Client: My target is a DUF2927 domain-containing protein from Neptunomonas: MRYTTVFLLCLVWQIAIAEEHWQKPEYIVQSFLEVALGSEFGGAKEIVHKWVKPVRILVTHQVGDEALHETLLDAHIAHLILITGHDIKRVQRAEQANVRLFFTRESLLIPLIKQHSGEASAAHERGAICLAGFRTNVADEIASASIYIPVDRARQKAKLLACIVEELTQVMGLPRDSDRVYPSVFNDKTPDDLLTGLDDILLRVLYDPRMRAGLNRKQVLNVTPDIVKDLDRQGLIKNAAFRVRKQGALYRYYQ

My starting binder is a nanobody: EVQLVESGGGLVKPGGSLRLSCAASGFTFSTYSMAWFRQAPGKEREFVSKINRIGLTEYADSVKGRFTISRDNAKNSLYLQMNSLRAEDTAVYYCARLSKRGPDGGDIWGQGTLVTVSS

Structure prediction before any mutation:
């Protein structure tokens, strides 16, 4: 009766999880700059934009499968709430809404963009599967957004989930794509369809109280390292990849 | 040079099976999502299945339960096991590397392999 000791101890050894490159604090800081502000060599204004007021989304359905589309959208809304702590919900009346989200078809897309985002925005629609944009107030806070999902185009290109996830996340205040941010829904070459551990951390950085709307690149660099250090101390960086798969209900739509 | 090369197409009877292969070269295969698309004569190209970098899969409703996508990162290869084939599965099947930069969701495409399901 002495055959159980050594092998049981070997069976309970924990495999140490290797630290991924993206988990390094400097990489997270640089990734945040890329996604929130854009490249330091870009021509875009380098200002943090985020919601301060509650987000209120009016959904307009111009295609069938309304219940499925709402289920997919609600799953991502719930995931964003868990990550950011921000008040996000759907509303039924246009006067209650500060976000318009359209489940539409490709043939209706250009007229719809013209109507709700203006002629200039419609003129820039080229080859994109789906589109989103936001407007800011004088305090650089996000005040309104529009999201356009041509469901027929998105399904044909296997991008329906990706459109919902990326576009809604983008209008939270992460408007840029970059080849240097990996793994991420915002990667230009090898995008993920669903939020990654890195994306979870970038959203937590953006919605930390120290990350105020209106900060420029220098001010962002002054606060982001401490935010990342605090997230690391909480263990949130280490387990981020596991956490997003567990908390992200859309991961269950993968088979 | 970046390439995707499909193989394994052919003629098969209804209810039969085929296994498609896609050999990738010239890029870091393991970091990309990969997909199969198909195009029947006179129809638009349509999504069949995709597999992301961590092995999670998605299927078109028309092929769920009959087709299985897989990848072997050590061999730089993508596969599609097609079972219980039907006449409506007749198409040219394309391997694609998925990217934001591609106009159809993929930026690199193979030449295609013909699958014909006929009695």
């Amino acid at each position: 009766m002495r055959y159980t000791t050594v092998f049981l101890l070997c069976l309970v050894w924990q495999i140490a999880i290797a630290e991924e490159h993206w988990q390094k604090p400097e990489y997270i800081v640089q990734s945040f700059l890329e996604v929130a502000l854009g490249s330091e060599f870009g021509g875009a204004k380098e200002i943090v934009h985020k919601w301060v007021k509650p987000v209120r989304i009016l959904v307009t359905h111009q295609v069938g499968d309304e219940a499925l589309h709402e289920t997919l959208l609600d799953a991502h809304i719930a995931h964003l709430i868990l990550i950011t702590g921000h008040d996000i919900k759907r509303v039924q009346r246009a006067e209650q809404a500060n976000v318009r989200l359209f489940f539409t078809r490709e043939s209706l897309l250009i007229p719809l963009i013209k109507q709700h985002s203006g002629e200039a925005s419609a003129a820039h629609e080229r080859g994109a599967i789906c589109l989103a944009g936001f407007r800011t107030n004088v305090a650089d806070e996000i005040a309104s957004a529009s999201i356009y999902i041509p469901v027929d185009r998105a399904r044909q290109k296997a991008k329906l989930l990706a459109c919902i996830v990326e576009e809604l996340t983008q209008v939270m205040g992460l408007p840029r794509d970059s080849d240097r941010v990996y793994p991420s829904v915002f990667n230009d070459k090898t995008p993920d369809d669903l939020l990654t551990g890195l994306d979870d951390i970038l959203l937590r950085v953006l919605y930390d109280p120290r990350m105020r709307a209106g900060l420029n690149r220098k001010q962002v660099l002054n606060v982001t390292p401490d935010i990342v250090k605090d997230l690391d101390r909480q263990g949130l960086i280490k387990n981020a990849a596991f956490r997003v798969r567990k908390q992200g209900a859309l991961y269950r739509y993968y088979q | 040079e970046v390439q995707l090369v499909e193989s394994g197409g052919g003629l098969v009877k209804p209810g039969g099976s085929l296994r498609l292969s896609c050999a990738a070269s010239g890029f870091t295969f393991s970091t990309y999502s990969m997909a199969w698309f198909r195009q029947a004569p006179g129809k638009e190209r349509e999504f069949v299945s995709k597999i992301n970098r961590i092995g999670l899969t998605e299927y078109a409703d028309s092929v769920k339960g009959r087709f299985t996508i897989s990848r072997d990162n050590a061999k730089n290869s993508l596969y599609l096991q097609m079972n219980s084939l039907r006449a409506e599965d007749t198409a040219v099947y394309y391997c694609a590397r998925l990217s934001k930069r591609g106009p159809d969701g993929g930026d690199i495409w193979g030449q295609g392999t013909l699958v014909t399901v006929s009695s």

Where does it sit?

Consultant: Mainly on the target's loop residues between Asp179 and Asp193, its Gln156 to Lys159 stretch, and its C-terminal end around Tyr251 and Tyr254. Numbering is sequential along each chain, with no antibody scheme. All structures and binding outcomes here are computed predictions, not measurements.

Client: In the binder's CDR3, Pro103 makes a backbone hydrogen bond to target Lys157. Is Pro103Asn an upgrade over the start?

Consultant: No, it's a large predicted downgrade, with no reliable placement on the target. Proline's ring may hold the loop in shape, so we keep it.

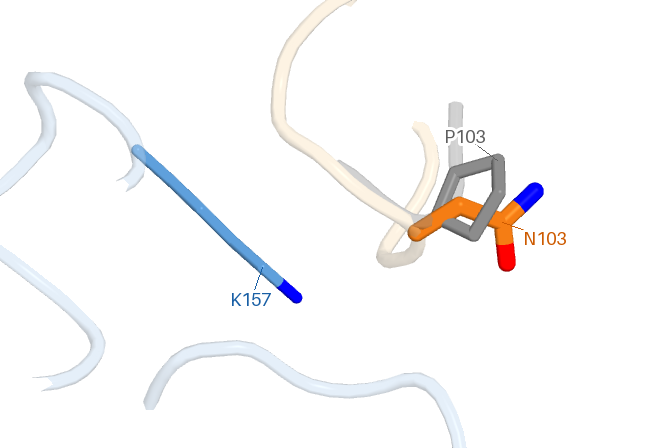
Pro103Asn near target Lys157, with the old side chain gray, the new one orange and the target residue blue. The close-ups each come from a single predicted structure, whose polar contacts are dashed; only those that persist from model to model count as bonds in the text.

Client: Tyr59 in CDR2 grazes target Gln255. Is the binder worse after Tyr59Phe?

Consultant: No, it's predicted to bind better, and this mutant becomes the current lead. Phe59 lacks the hydroxyl and makes no consistent target contact here, so the contacts don't explain the gain.

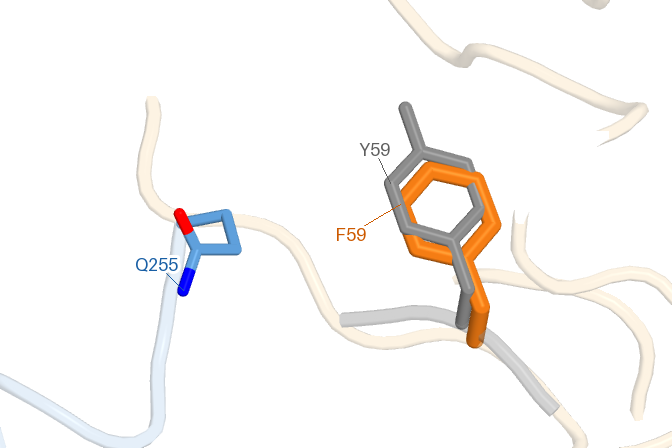
Tyr59Phe beside target Gln255.

Client: Glu58 in CDR2 lies near target Asp193, also negative. Would Glu58Leu be a stronger or weaker candidate?

Consultant: Stronger, the prediction suggests, and the swap joins Tyr59Phe in the current lead. Leu58 rests against target Tyr254. It probably relieves charge repulsion while offering that ring a hydrophobic partner.

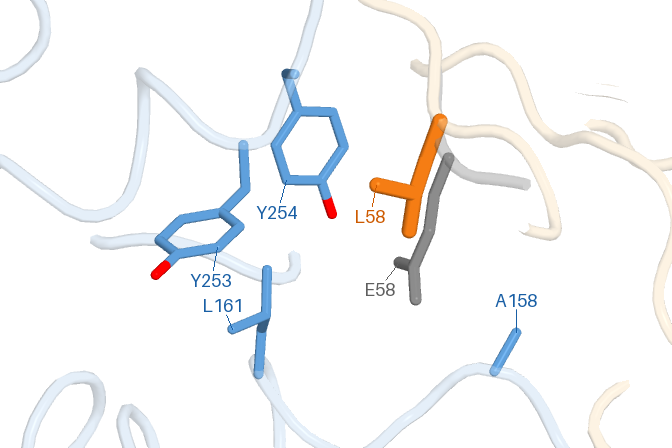
Glu58Leu with target Ala158, Leu161, Tyr253 and Tyr254.

Client: Ser99 in CDR3 hydrogen-bonds to the target backbone at Asp188 and Lys189. Does Ser99Leu compromise recognition?

Consultant: Yes, predicted recognition is severely compromised, and no dependable bound arrangement emerges. Leucine has no hydroxyl for those bonds and may be too bulky.

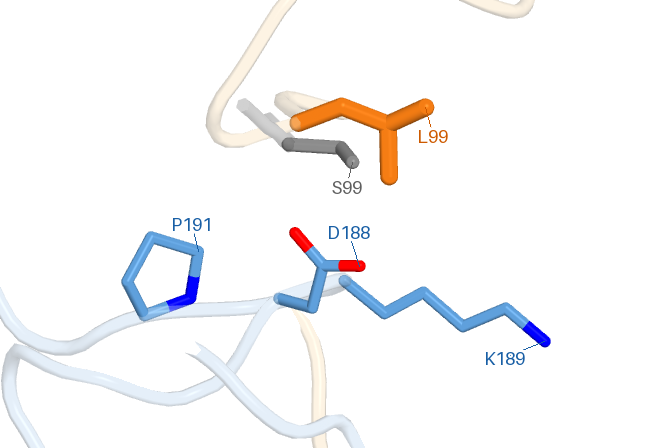
Ser99Leu with target Asp188, Lys189 and Pro191.

Client: Tyr32 in CDR1 lies against target Lys189 and Thr190. Is Tyr32Arg an upgrade over the current lead?

Consultant: No, it's a predicted downgrade. Arg32 still touches Thr190 and hydrogen-bonds to the Lys189 backbone. Some contacts appear elsewhere, but binder Ser99 and Lys100 lose bonds to target Asp188, which may outweigh them.

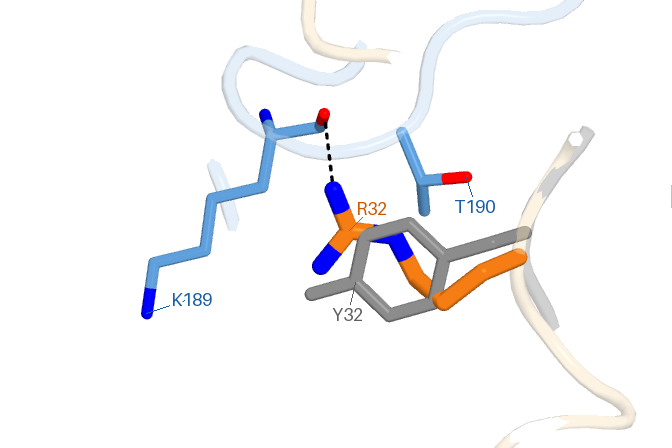
Tyr32Arg beside target Lys189 and Thr190.

Client: Leu56 in CDR2 nestles against target Tyr251 and Tyr254. Is the binder worse after Leu56Ile?

Consultant: Yes, it's expected to bind far worse, and its position becomes uncertain. Isoleucine is similarly hydrophobic but branches nearer the backbone, so shape probably matters against these rings.

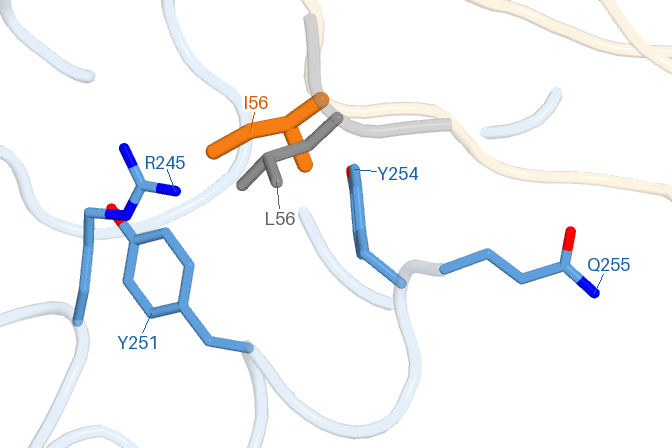
Leu56Ile with target Arg245, Tyr251, Tyr254 and Gln255.

Client: Arg53 in CDR2 leans on target Tyr182, Pro183 and Asp192, forming a salt bridge with the aspartate. Would Arg53Met be stronger or weaker?

Consultant: Much weaker, by prediction, with no trustworthy pose. Methionine is long but neutral, which suggests that packing alone cannot replace the charge pairing.

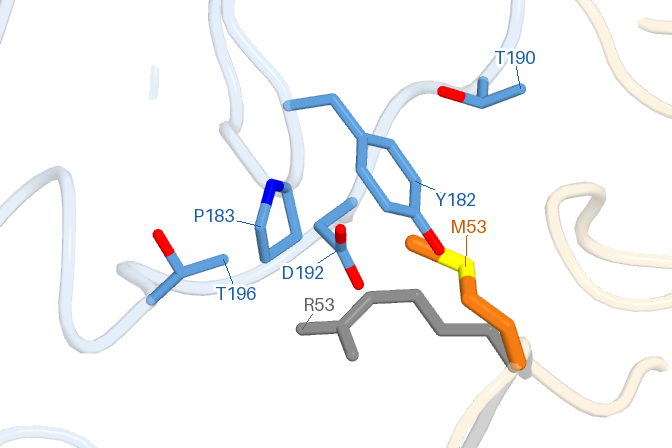
Arg53Met with target Tyr182, Pro183, Thr190 and Asp192.

Client: Lys50 in CDR2 touches target Ala158, hydrogen-bonds to its backbone and forms a salt bridge with Asp193, though the target's positive Lys159 is close. Does Lys50Ile compromise recognition?

Consultant: Yes, modelled recognition suffers badly. Ile50 only brushes Asp193. Losing both polar bonds likely costs more than easing the repulsion returns.

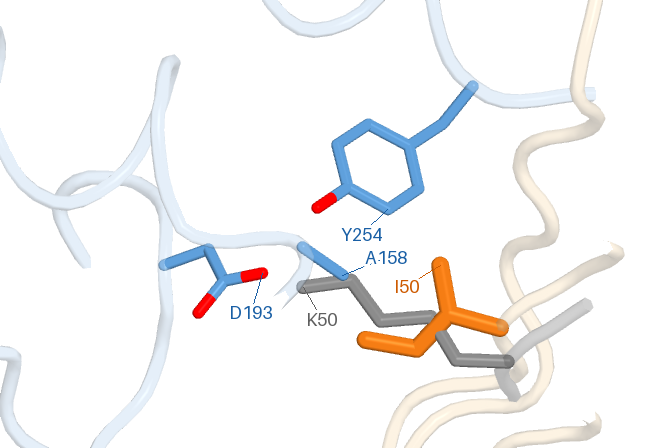
Lys50Ile with target Ala158, Asp193 and Tyr254.

Client: Thr28 in CDR1 has no lasting target contact. Is Thr28Pro an upgrade?

Consultant: No, it's computed to be a downgrade. Pro28 also stays off the target, while binder Lys100 gains packing with target Asp177 and loses its salt bridge to Asp188. Proline may alter loop shape, but the cause is unclear.

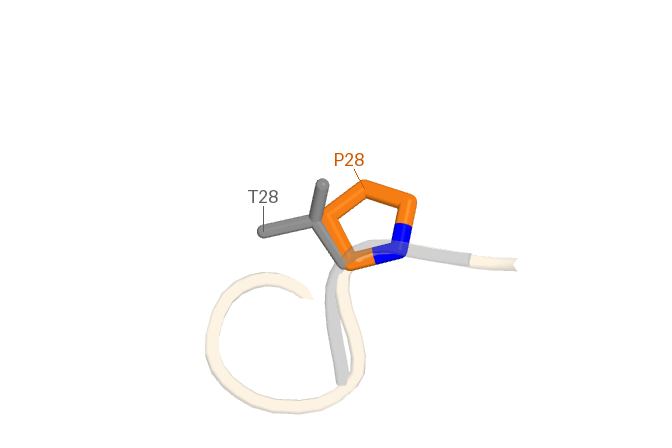
Thr28Pro, with no target residue close enough to draw.

Client: Is the binder worse after Arg53Val, at the position facing target Tyr182, Pro183 and Asp192?

Consultant: Yes, it's predicted to bind far worse and can't be placed with confidence. Short, uncharged valine probably gives up both reach and the salt bridge.

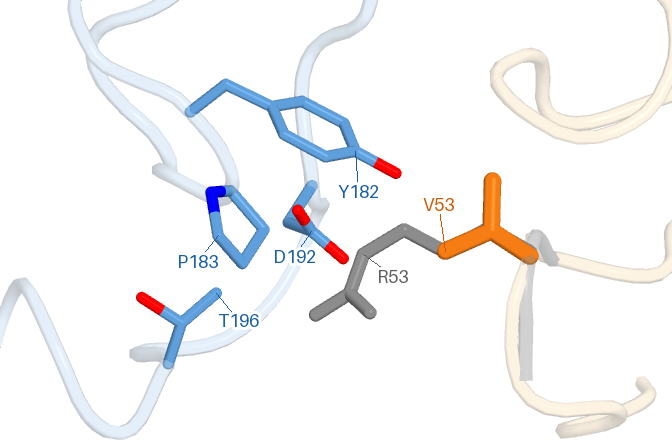
Arg53Val laid onto the earlier design's pose, with target Tyr182, Pro183, Asp192 and Thr196.

Client: Lys50Val replaces the lysine bonded to target Ala158 and Asp193. Stronger or weaker?

Consultant: Far weaker, the prediction indicates. Val50 holds no stable contact with the target. As with isoleucine, a hydrocarbon seems a poor substitute for lysine's charged tip.

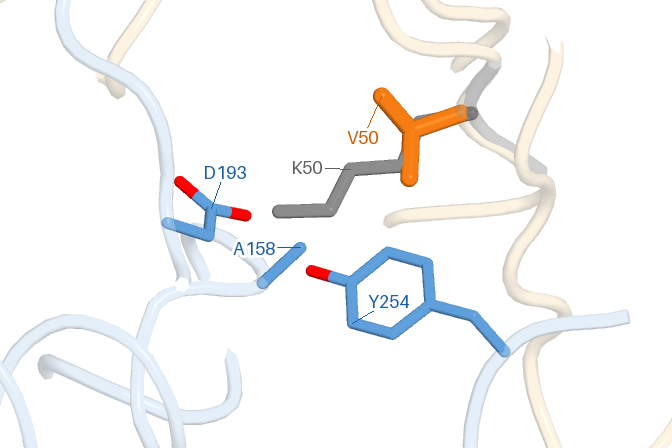
Lys50Val with target Ala158, Asp193 and Tyr254.

Client: Arg53Gln puts an amide where arginine pairs with target Asp192. Does it compromise recognition?

Consultant: Yes, predicted recognition falls sharply, even though Gln53 touches target Tyr182 and hydrogen-bonds to Asp192. Contacts also shift elsewhere, but a neutral hydrogen bond apparently cannot replace this salt bridge.

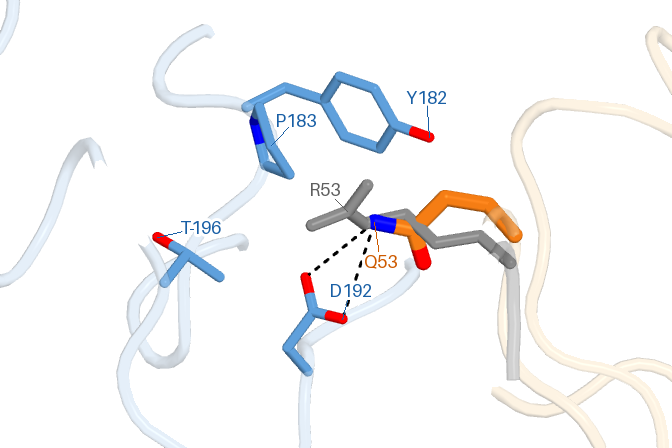
Arg53Gln with target Tyr182, Pro183, Asp192 and Thr196.

Client: Is Arg53Pro an upgrade on arginine's contacts with target Tyr182, Pro183 and Asp192?

Consultant: No, it's a steep predicted downgrade. Pro53 hardly reaches Tyr182, and binder Thr31 loses its contact with that ring. The missing charge is again a likely cause, perhaps with added backbone strain.

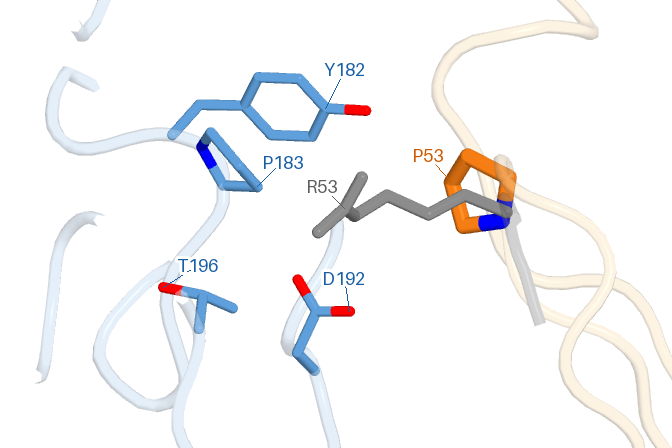
Arg53Pro with target Tyr182, Pro183, Asp192 and Thr196.

Client: Thr31 in CDR1 sits against target Tyr182. Is the binder worse after Thr31Leu?

Consultant: No, it's expected to bind about the same. Leu31 meets the same ring, and its extra bulk seems to add nothing. The current lead keeps threonine.

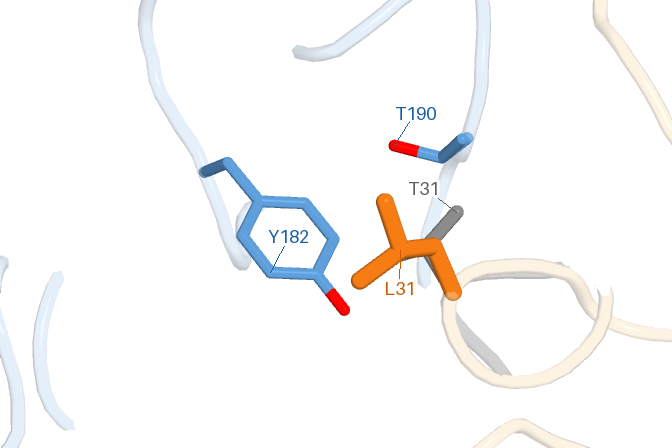
Thr31Leu beside target Tyr182 and Thr190.

Client: Lys100 in CDR3 forms salt bridges with target Glu166, Asp177 and Asp188, hydrogen-bonds to the Val185 and Asp188 backbones, and presses against Asp188 and Pro191. Would Lys100Asn be stronger or weaker?

Consultant: Stronger, as modelled, so it enters the current lead. The salt bridges and Val185 bond go, but Asn100 hydrogen-bonds to target Lys159 and Asp188, keeping the Asp188 backbone bond and the packing. A compact amide may fit better and cost less to strip of water than a charged lysine.

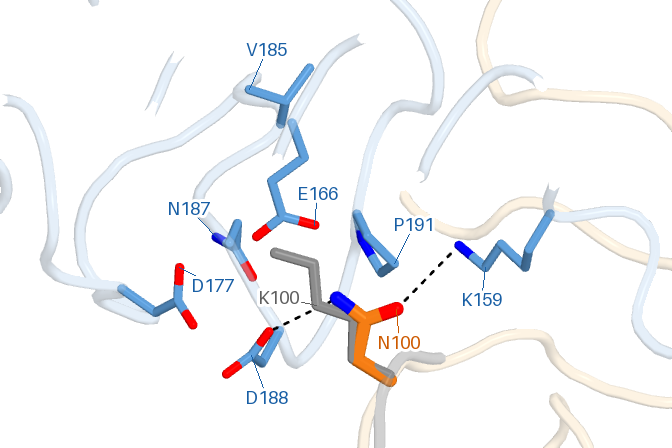
Lys100Asn with target Lys159, Glu166, Asp177, Val185, Asp188 and Pro191.

Client: Ser99Arg replaces the serine bonded to the target backbone at Asp188 and Lys189. Does it compromise recognition?

Consultant: Yes, greatly, according to the prediction. Arg99 only skims target Lys159, Asp188 and Lys189. Binder Arg101 gains salt bridges to target Glu166 and Asp177, but binder Tyr32, Lys50 and Asn100 lose contacts. Like leucine, arginine is probably too large here.

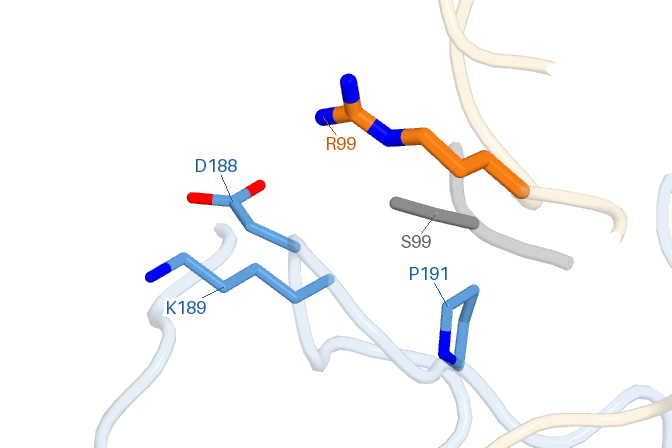
Ser99Arg with target Asp188, Lys189 and Pro191.

Client: Which design is best overall?

Consultant: Tyr59Phe/Glu58Leu/Lys100Asn, which has a confidently modelled interface and is predicted to bind far better than the start. Its sequence is: EVQLVESGGGLVKPGGSLRLSCAASGFTFSTYSMAWFRQAPGKEREFVSKINRIGLTLFADSVKGRFTISRDNAKNSLYLQMNSLRAEDTAVYYCARLSNRGPDGGDIWGQGTLVTVSS

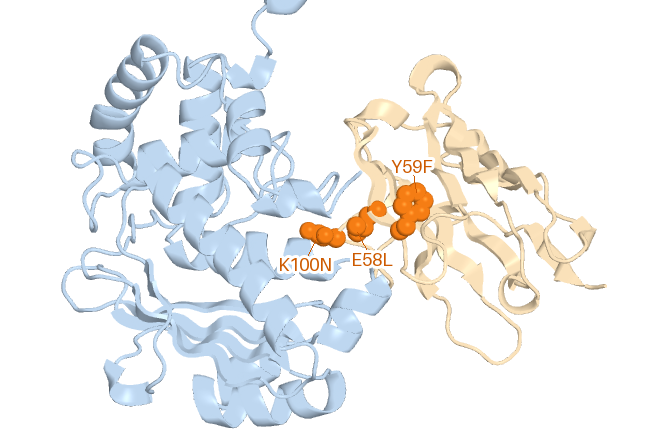
The final complex, with the target pale blue, the binder pale orange and the side chains that differ from the start as orange spheres.

Client: What does this target want from a binder?

Consultant: The predictions favor long, positive side chains in CDR2, with Lys50 facing target Asp193 and Arg53 facing target Asp192. They favor leucines at binder positions 56 and 58 against the target's C-terminal tyrosines, and Tyr32 against its Lys189 and Thr190. In CDR3, they prefer small, polar Ser99 and Asn100 around target Asp188, along with rigid Pro103. Binder position 31 accepts threonine or leucine, and Phe59, which meets target Gln255 in the final complex, is preferred to tyrosine.

They argue against neutral replacements at 50 or 53, an acid at 58, bulk at 99, isoleucine at 56 and proline at 28. Position 100 suggests that a well-fitted hydrogen-bonding group can be worth more than a side chain rich in salt bridges.